Q: A tryptophan on a strand of the target stands out in this site, among other aromatic residues and near a loop-like N-terminal stretch. The target is a mannose-6-phosphate isomerase type II C-terminal domain-containing protein from Candidatus Curtissbacteria, or possibly one domain of it.

Its sequence is: MSGFDTTPFTPLEVRKPWGKEIHLTPQGLPYMFKILYIDASKRISLQYHDQKKESWLLKSGRAKLIWQKEKGGKLVETVLEEGKVYTCEVGQQHRLQGITDCEIWEVSTPEIGTTIRVQDDWERKDETPDQRKLRDQGKLTFDN

The starting design, a 77-residue minibinder, is: MSAFERALKKFNPEQKEQFREALEDDESLIRFLMSPGFMAAFADANGNFTEESRENLMEGALQLAQYYYNYQKRRRQ

Backbone model:
Amino acid sequence: MSGFDTTPFTPLEVRKPWGKEIHLTPQGLPYMFKILYIDASKRISLQYHDQKKESWLLKSGRAKLIWQKEKGGKLVETVLEEGKVYTCEVGQQHRLQGITDCEIWEVSTPEIGTTIRVQDDWERKDETPDQRKLRDQGKLTFDN
Amino acid sequence: MSAFERALKKFNPEQKEQFREALEDDESLIRFLMSPGFMAAFADANGNFTEESRENLMEGALQLAQYYYNYQKRRRQ
């Protein structure tokens, strides 16, 4: 008996103003896997991360990515193609936006560091230390 | 050689069968990607996760997800 250990992990749903995230990997693992459900016409904050690298695969629906093509450069818009992967580096400003309701698979390095919001449709404040503590414990079910 | 191809070469026959079964549908693939065994295939020689091995795992997971998407698309043509 030398197959992979496939013991199930219970996903955590985190609701957002623009839709929801399903966190498929628990905290403390060497990577994060999330499914993003972005409602039609809604968009995530324009943001960057000081320590986290992220990649996205458009699984279904229509979406676009607003992001810096070069570090420190101007924002450009890319309409995502289903099945293609788009990678955002540490420090690179980015924003996903649903054209229709869409499902995006996100893989990232561990959930460490800070997310800095540059623009936000809901004028949300940055994550507080208390909110971060709850998120690290897998207990944050609604996040700004 | 990609991180995905390197991981695939390390799979024993039973693990290759589990990988094949994971391609059946989204839920099966997600369960496989979430598995501790899949992640362990990307650890360094000492069984640890460094910055490099974490990036390899991230790339491997993405390559597998993309492979799966294309595999499912081909099955439906």

How do the two meet?

A: Every structure and effect here comes from a prediction model, with no binding measurements behind it. The tryptophan is the target's W105, and the binder's third and fifth helices both lie against it. The fifth helix runs across the target's strands from P30 and Y31 to E82, while the binder's N-terminal part holds the target's F4. Each candidate makes one substitution in the baseline, the best design so far.

Q: What does R to L at position 54, in the fifth helix, do?

A: It scores far below the baseline. The arginine rests against the target's P30 and P110, whereas with leucine the model cannot place the binder reliably. Leucine may lack the reach or the polar tip that this spot needs.

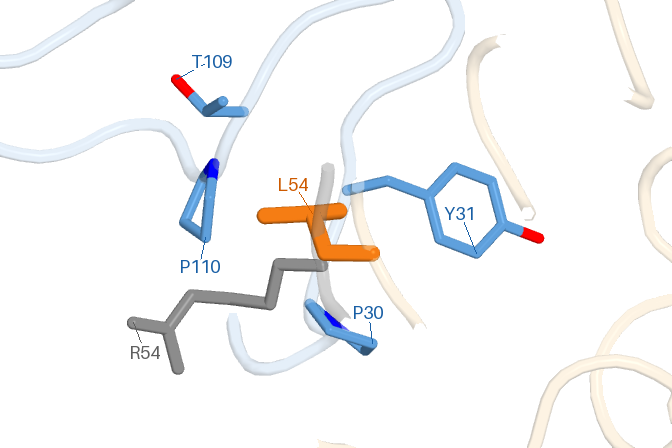
R to L at position 54 near the target's P30 and P110, with the old side chain gray, the new one orange and target residues blue. Here and below, any dashes link polar atoms that lie close in one sampled model; only those that persist from model to model count as bonds in the text.

Q: And F to S at position 49, in the loop before that helix?

A: This is expected to reduce affinity sharply. The phenylalanine covers the target's P30, and with serine no dependable binding mode emerges. Aromatic rings stack well on proline, and a small polar side chain probably cannot replace that surface.

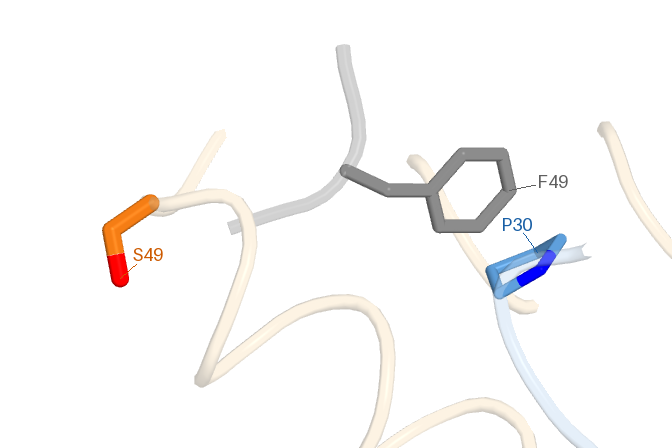
F to S at position 49, overlaid on the earlier design's pose, beside the target's P30.

Q: How does L to W at position 62, midway along the fifth helix, fare?

A: The candidate underperforms badly in silico. Leucine nestles among the target's S55, V85 and V107, but tryptophan leaves the binder's placement uncertain. Its broad, rigid ring is plausibly too large for the space against these strands.

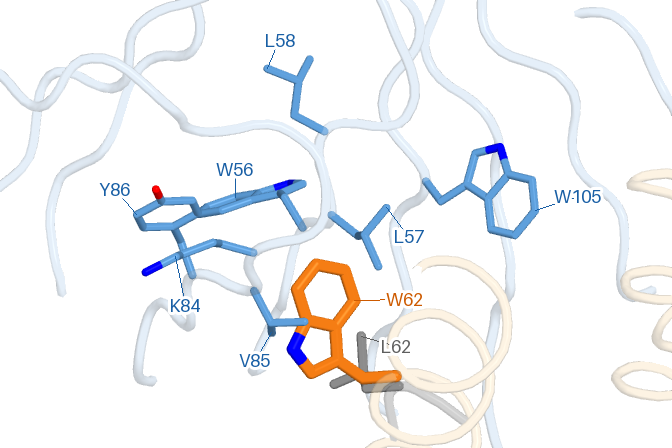
L to W at position 62, overlaid on the earlier design's pose, with the target's L57, V85 and W105.

Q: What about Y to E at position 69, further along?

A: By the model, it is much less likely to bind. The tyrosine hydrogen-bonds to the target's E82 and leans on E82 and G83; the glutamate version has no trustworthy docked structure. Exchanging a hydrogen-bond donor for a negative charge beside another glutamate may turn attraction into repulsion.

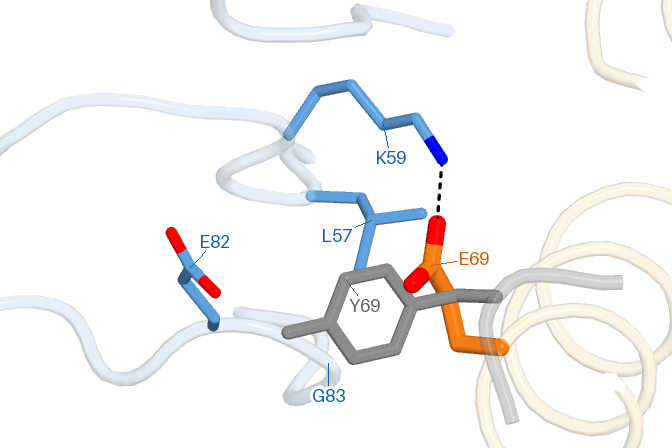
Y to E at position 69, near the target's K59, E82 and G83.

Q: In the second helix, what comes of Q to E at position 15?

A: It scores level with the baseline and is not kept. Glutamine touches the target's G3 and F4, while glutamate makes no lasting contact. Elsewhere, the binder's Y69 gains contact with the target's K59. The glutamine's contacts seem dispensable, perhaps because its neighbours also hold F4.

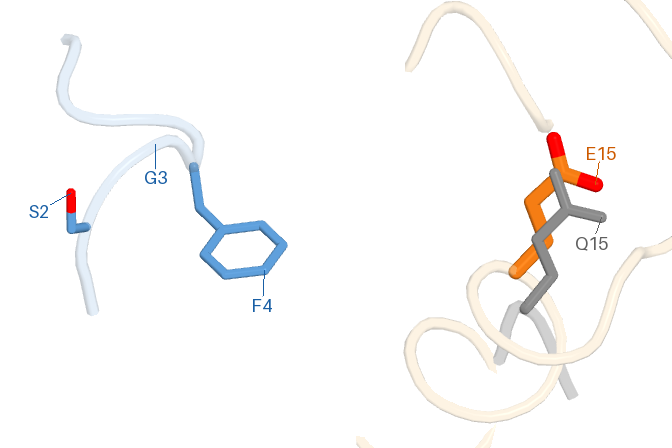
Q to E at position 15, with the target's S2, G3 and F4.

Q: And G to R at position 37, in the fourth helix?

A: That is expected to hurt. Glycine only grazes the target's F4 and D5, and arginine finds no stable partner, although the binder's E59 gains a salt bridge to the target's K53. The contacts do not explain the drop; glycine may suit the local backbone shape.

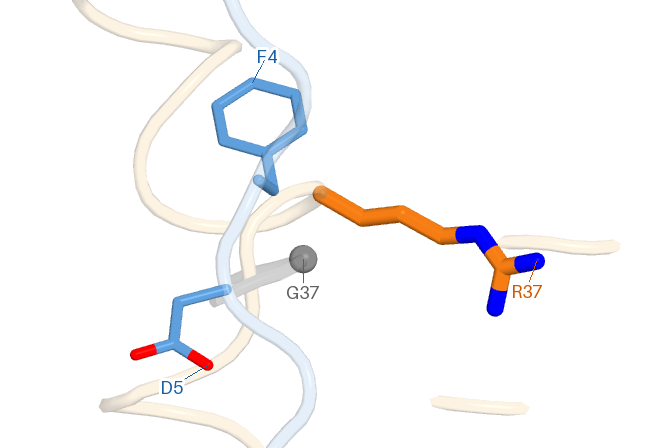
G to R at position 37, beside the target's F4 and D5.

Q: What happens with R to N at position 31, in the third helix?

A: It scores below the baseline. Neither side chain stays in touch with the target, so the interface offers no explanation. Asparagine is a poorer helix former than arginine, which could matter here.

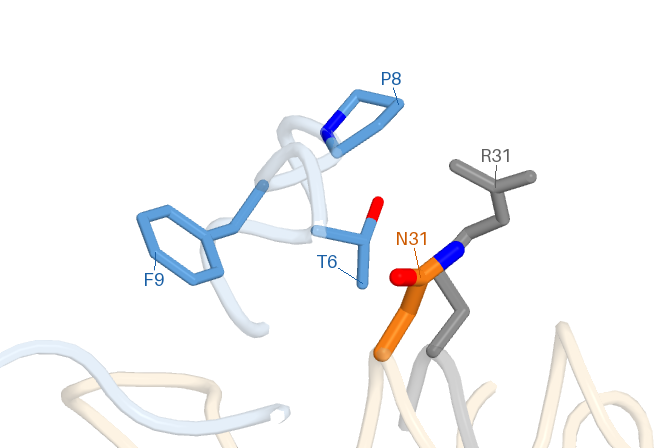
R to N at position 31, with the target's T6, P8 and F9.

Q: Back in the fifth helix, how about Q to Y at position 66?

A: A large loss of affinity is predicted. Glutamine hydrogen-bonds to the backbone of the target's G83 and lies against V85. Tyrosine still touches G83 but gives up both the bond and V85, suggesting that a flexible amide fits this loop better than a rigid ring.

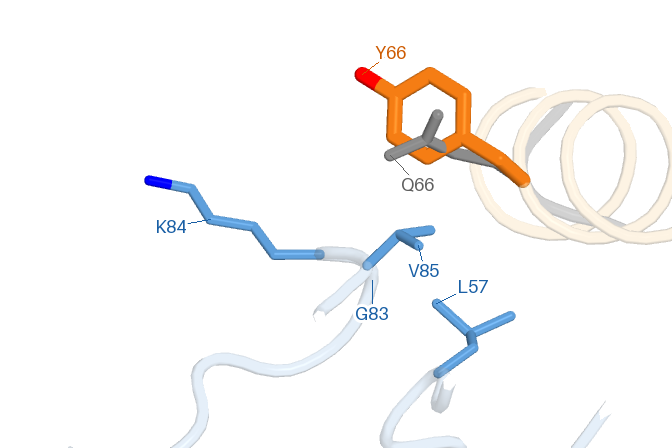
Q to Y at position 66, near the target's G83, K84 and V85.

Q: What is the effect of I to V at position 30, in the third helix?

A: It underperforms in silico. Both residues meet the target's L24, but the binder's D26 loses contact with the target's W105, while the binder's P36 picks up the target's F4. Valine is a carbon smaller and may leave this hydrophobic patch underfilled.

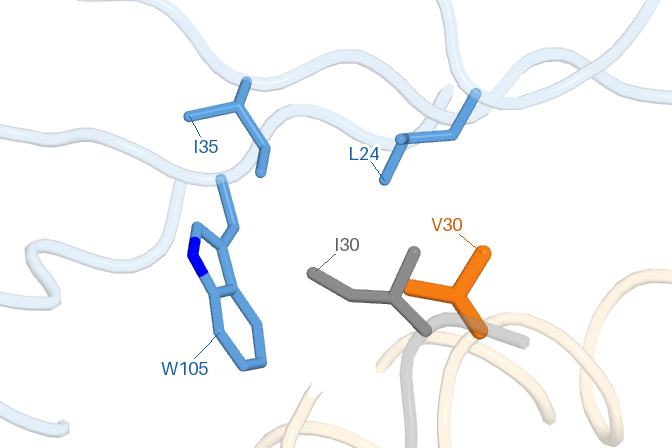
I to V at position 30, with the target's L24, I35 and W105.

Q: And A to L at position 61, in the fifth helix?

A: The model makes binding far less likely. Alanine sits against the target's Y31, and with leucine the complex has no settled arrangement. The helix probably passes too close to the target here to admit a larger side chain.

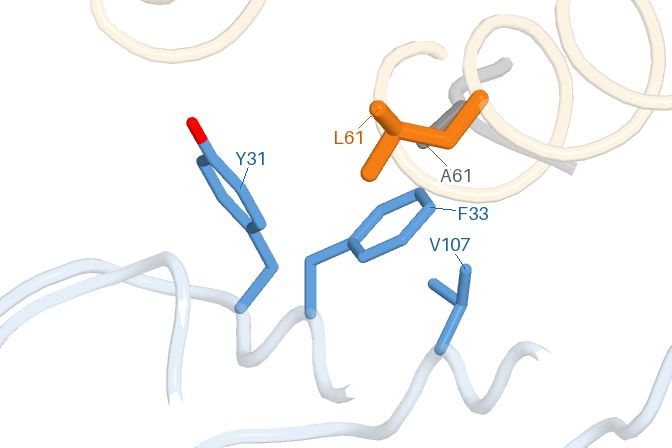
A to L at position 61, among the target's Y31, F33 and V107.

Q: One helical turn earlier, what does L to Y at position 57 give?

A: It scores well below the baseline, by a wide margin. Leucine fits against the target's P30 and Y31, whereas tyrosine yields no convincing complex. The longer ring and its hydroxyl may crowd a spot suited to a compact aliphatic group.

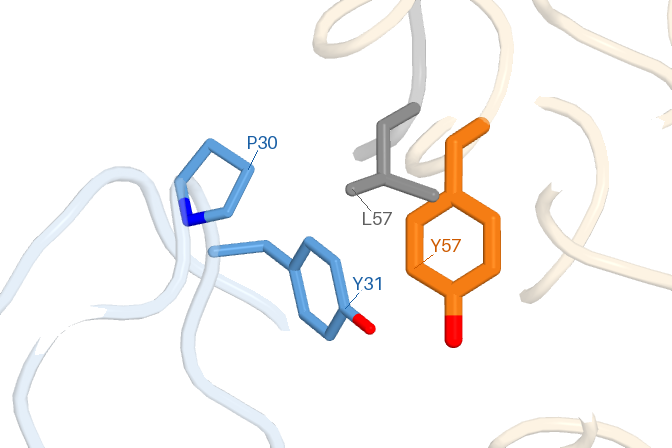
L to Y at position 57, beside the target's P30 and Y31.

Q: How does L to M at position 62 compare?

A: It outperforms the baseline in silico and replaces it. Methionine keeps leucine's contacts with the target's S55, V85 and V107 and adds the target's W56, L57 and E106. The binder's E55 and E59 also gain salt bridges to the target's K53. A slender, flexible chain can apparently follow the strands where tryptophan's bulk does not fit.

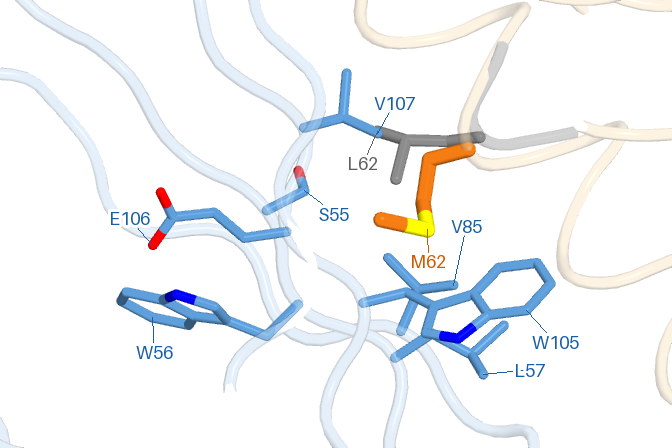
L to M at position 62, with the target's S55, W56, L57, V85 and V107.

Q: With M62 in place, what about R to Y at position 54?

A: Predicted affinity is about unchanged, so arginine stays. Tyrosine meets the same target prolines, P30 and P110. The binder's M34, P36 and F49 gain contacts with the target's L29, T6 and M1, respectively. The binder's E59 loses its bridge to the target's K53, and its D26 is no longer near the like-charged target E103. Given the leucine result, reach or a polar tip seems to matter more here than positive charge.

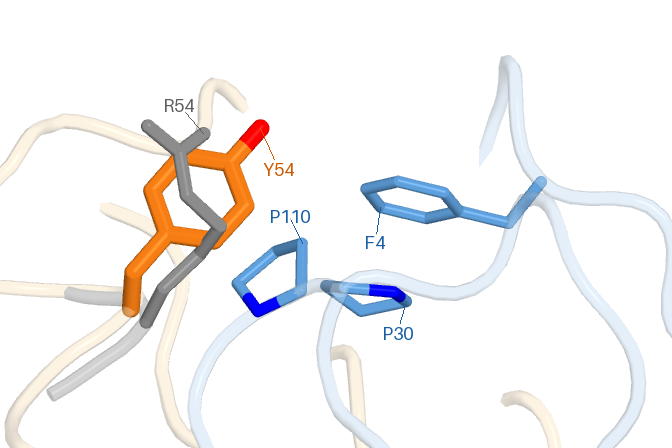
R to Y at position 54, near the target's P30 and P110.

Q: And L to I at position 57?

A: It scores alongside the baseline, which keeps its leucine. Isoleucine preserves the contacts with the target's P30 and Y31, and the binder's F38 now reaches Y31 too. Together with the tyrosine result, this suggests that size matters more than branching.

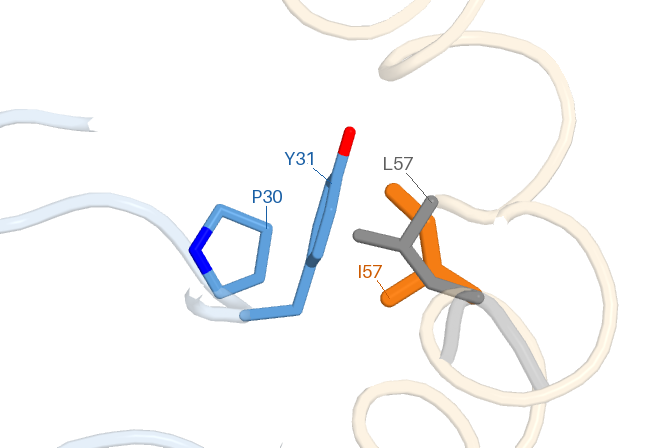
L to I at position 57, with the target's P30 and Y31.

Q: What follows from E to D at position 55, in the same helix?

A: It is expected neither to help nor to hurt, and is not adopted. Glutamate forms a salt bridge with the target's K53, while the shorter aspartate only brushes the target's K53 and T109. That bridge therefore appears to contribute little.

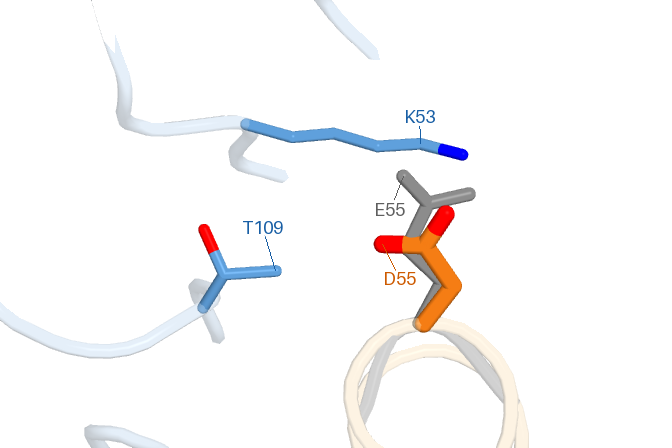
E to D at position 55, near the target's K53 and T109.

Q: What about N to Q at position 48, in the loop?

A: The two perform alike in silico, so asparagine remains. Neither amide keeps a contact with the target, and an extra methylene has little to change at the interface.

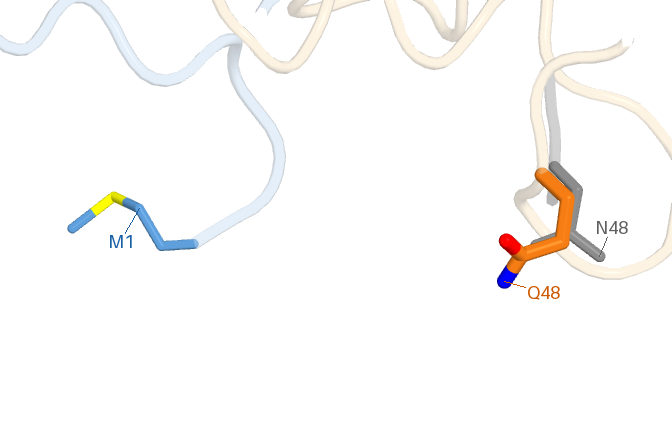
N to Q at position 48, with the target's M1.

Q: How does I to Y at position 30 turn out?

A: It is expected to enhance affinity and becomes the baseline. In the preceding baseline, isoleucine touches the target's L24 and F33. Tyrosine keeps L24 and trades F33 for the target's I35 and W105. Since the smaller valine hurts, the likely lesson is that this patch rewards a larger side chain that reaches the tryptophan.

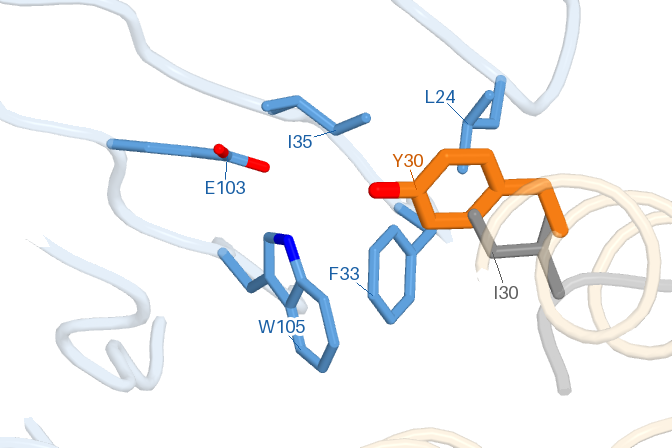
I to Y at position 30, among the target's L24, F33, I35 and W105.

Q: And P to E at position 36, at the start of the fourth helix?

A: By the model, it is about as likely to bind, and proline is retained. Proline rests on the target's D5 and F9, while glutamate holds no persistent contact. Those interactions seem to carry little weight.

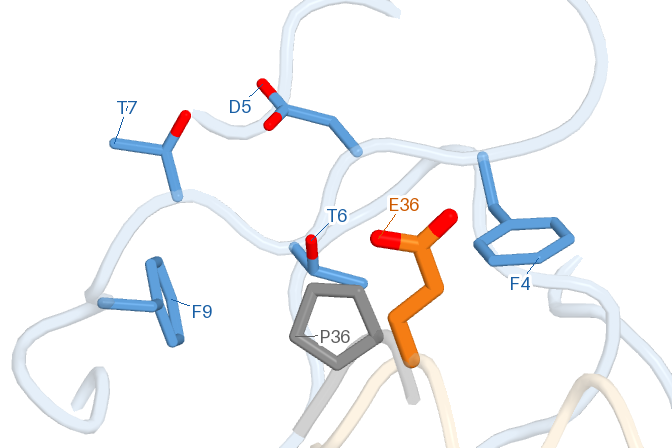
P to E at position 36, near the target's D5 and F9.

Q: Which design comes out best overall?

A: The one carrying L to M at position 62 and I to Y at position 30. It scores far above the starting design, and its interface is predicted with confidence.

Its sequence is: MSAFERALKKFNPEQKEQFREALEDDESLYRFLMSPGFMAAFADANGNFTEESRENLMEGAMQLAQYYYNYQKRRRQ

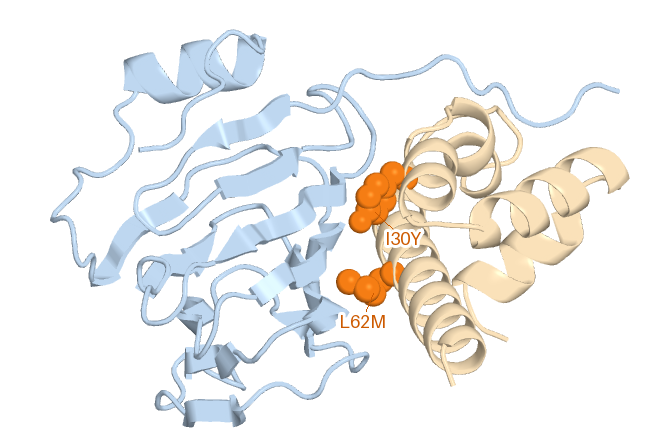
The whole final complex, with the target pale blue, the binder pale orange and the side chains that differ from the start as orange spheres.

Q: What does this target want from a binder?

A: The predictions favor closely fitted, largely hydrophobic packing. On the binder, that means flexible methionine at 62 against the strands and tyrosine at 30 reaching the target's W105. Around the target's P30 and Y31, they favor phenylalanine at binder position 49, arginine or tyrosine at 54, leucine or isoleucine at 57, and a small alanine at 61. The binder's Q66 and Y69 supply hydrogen bonds to the loop holding the target's E82 and G83.

The predictions argue against bulky rings at 57, 62 and 66, leucine at 54 or 61, smaller side chains at 30 and 49, and a negative charge at 69. The binder's G37 and R31 are worth keeping despite little or no contact, while positions 15, 36, 48 and 55 tolerate the substitutions tried without a predicted gain.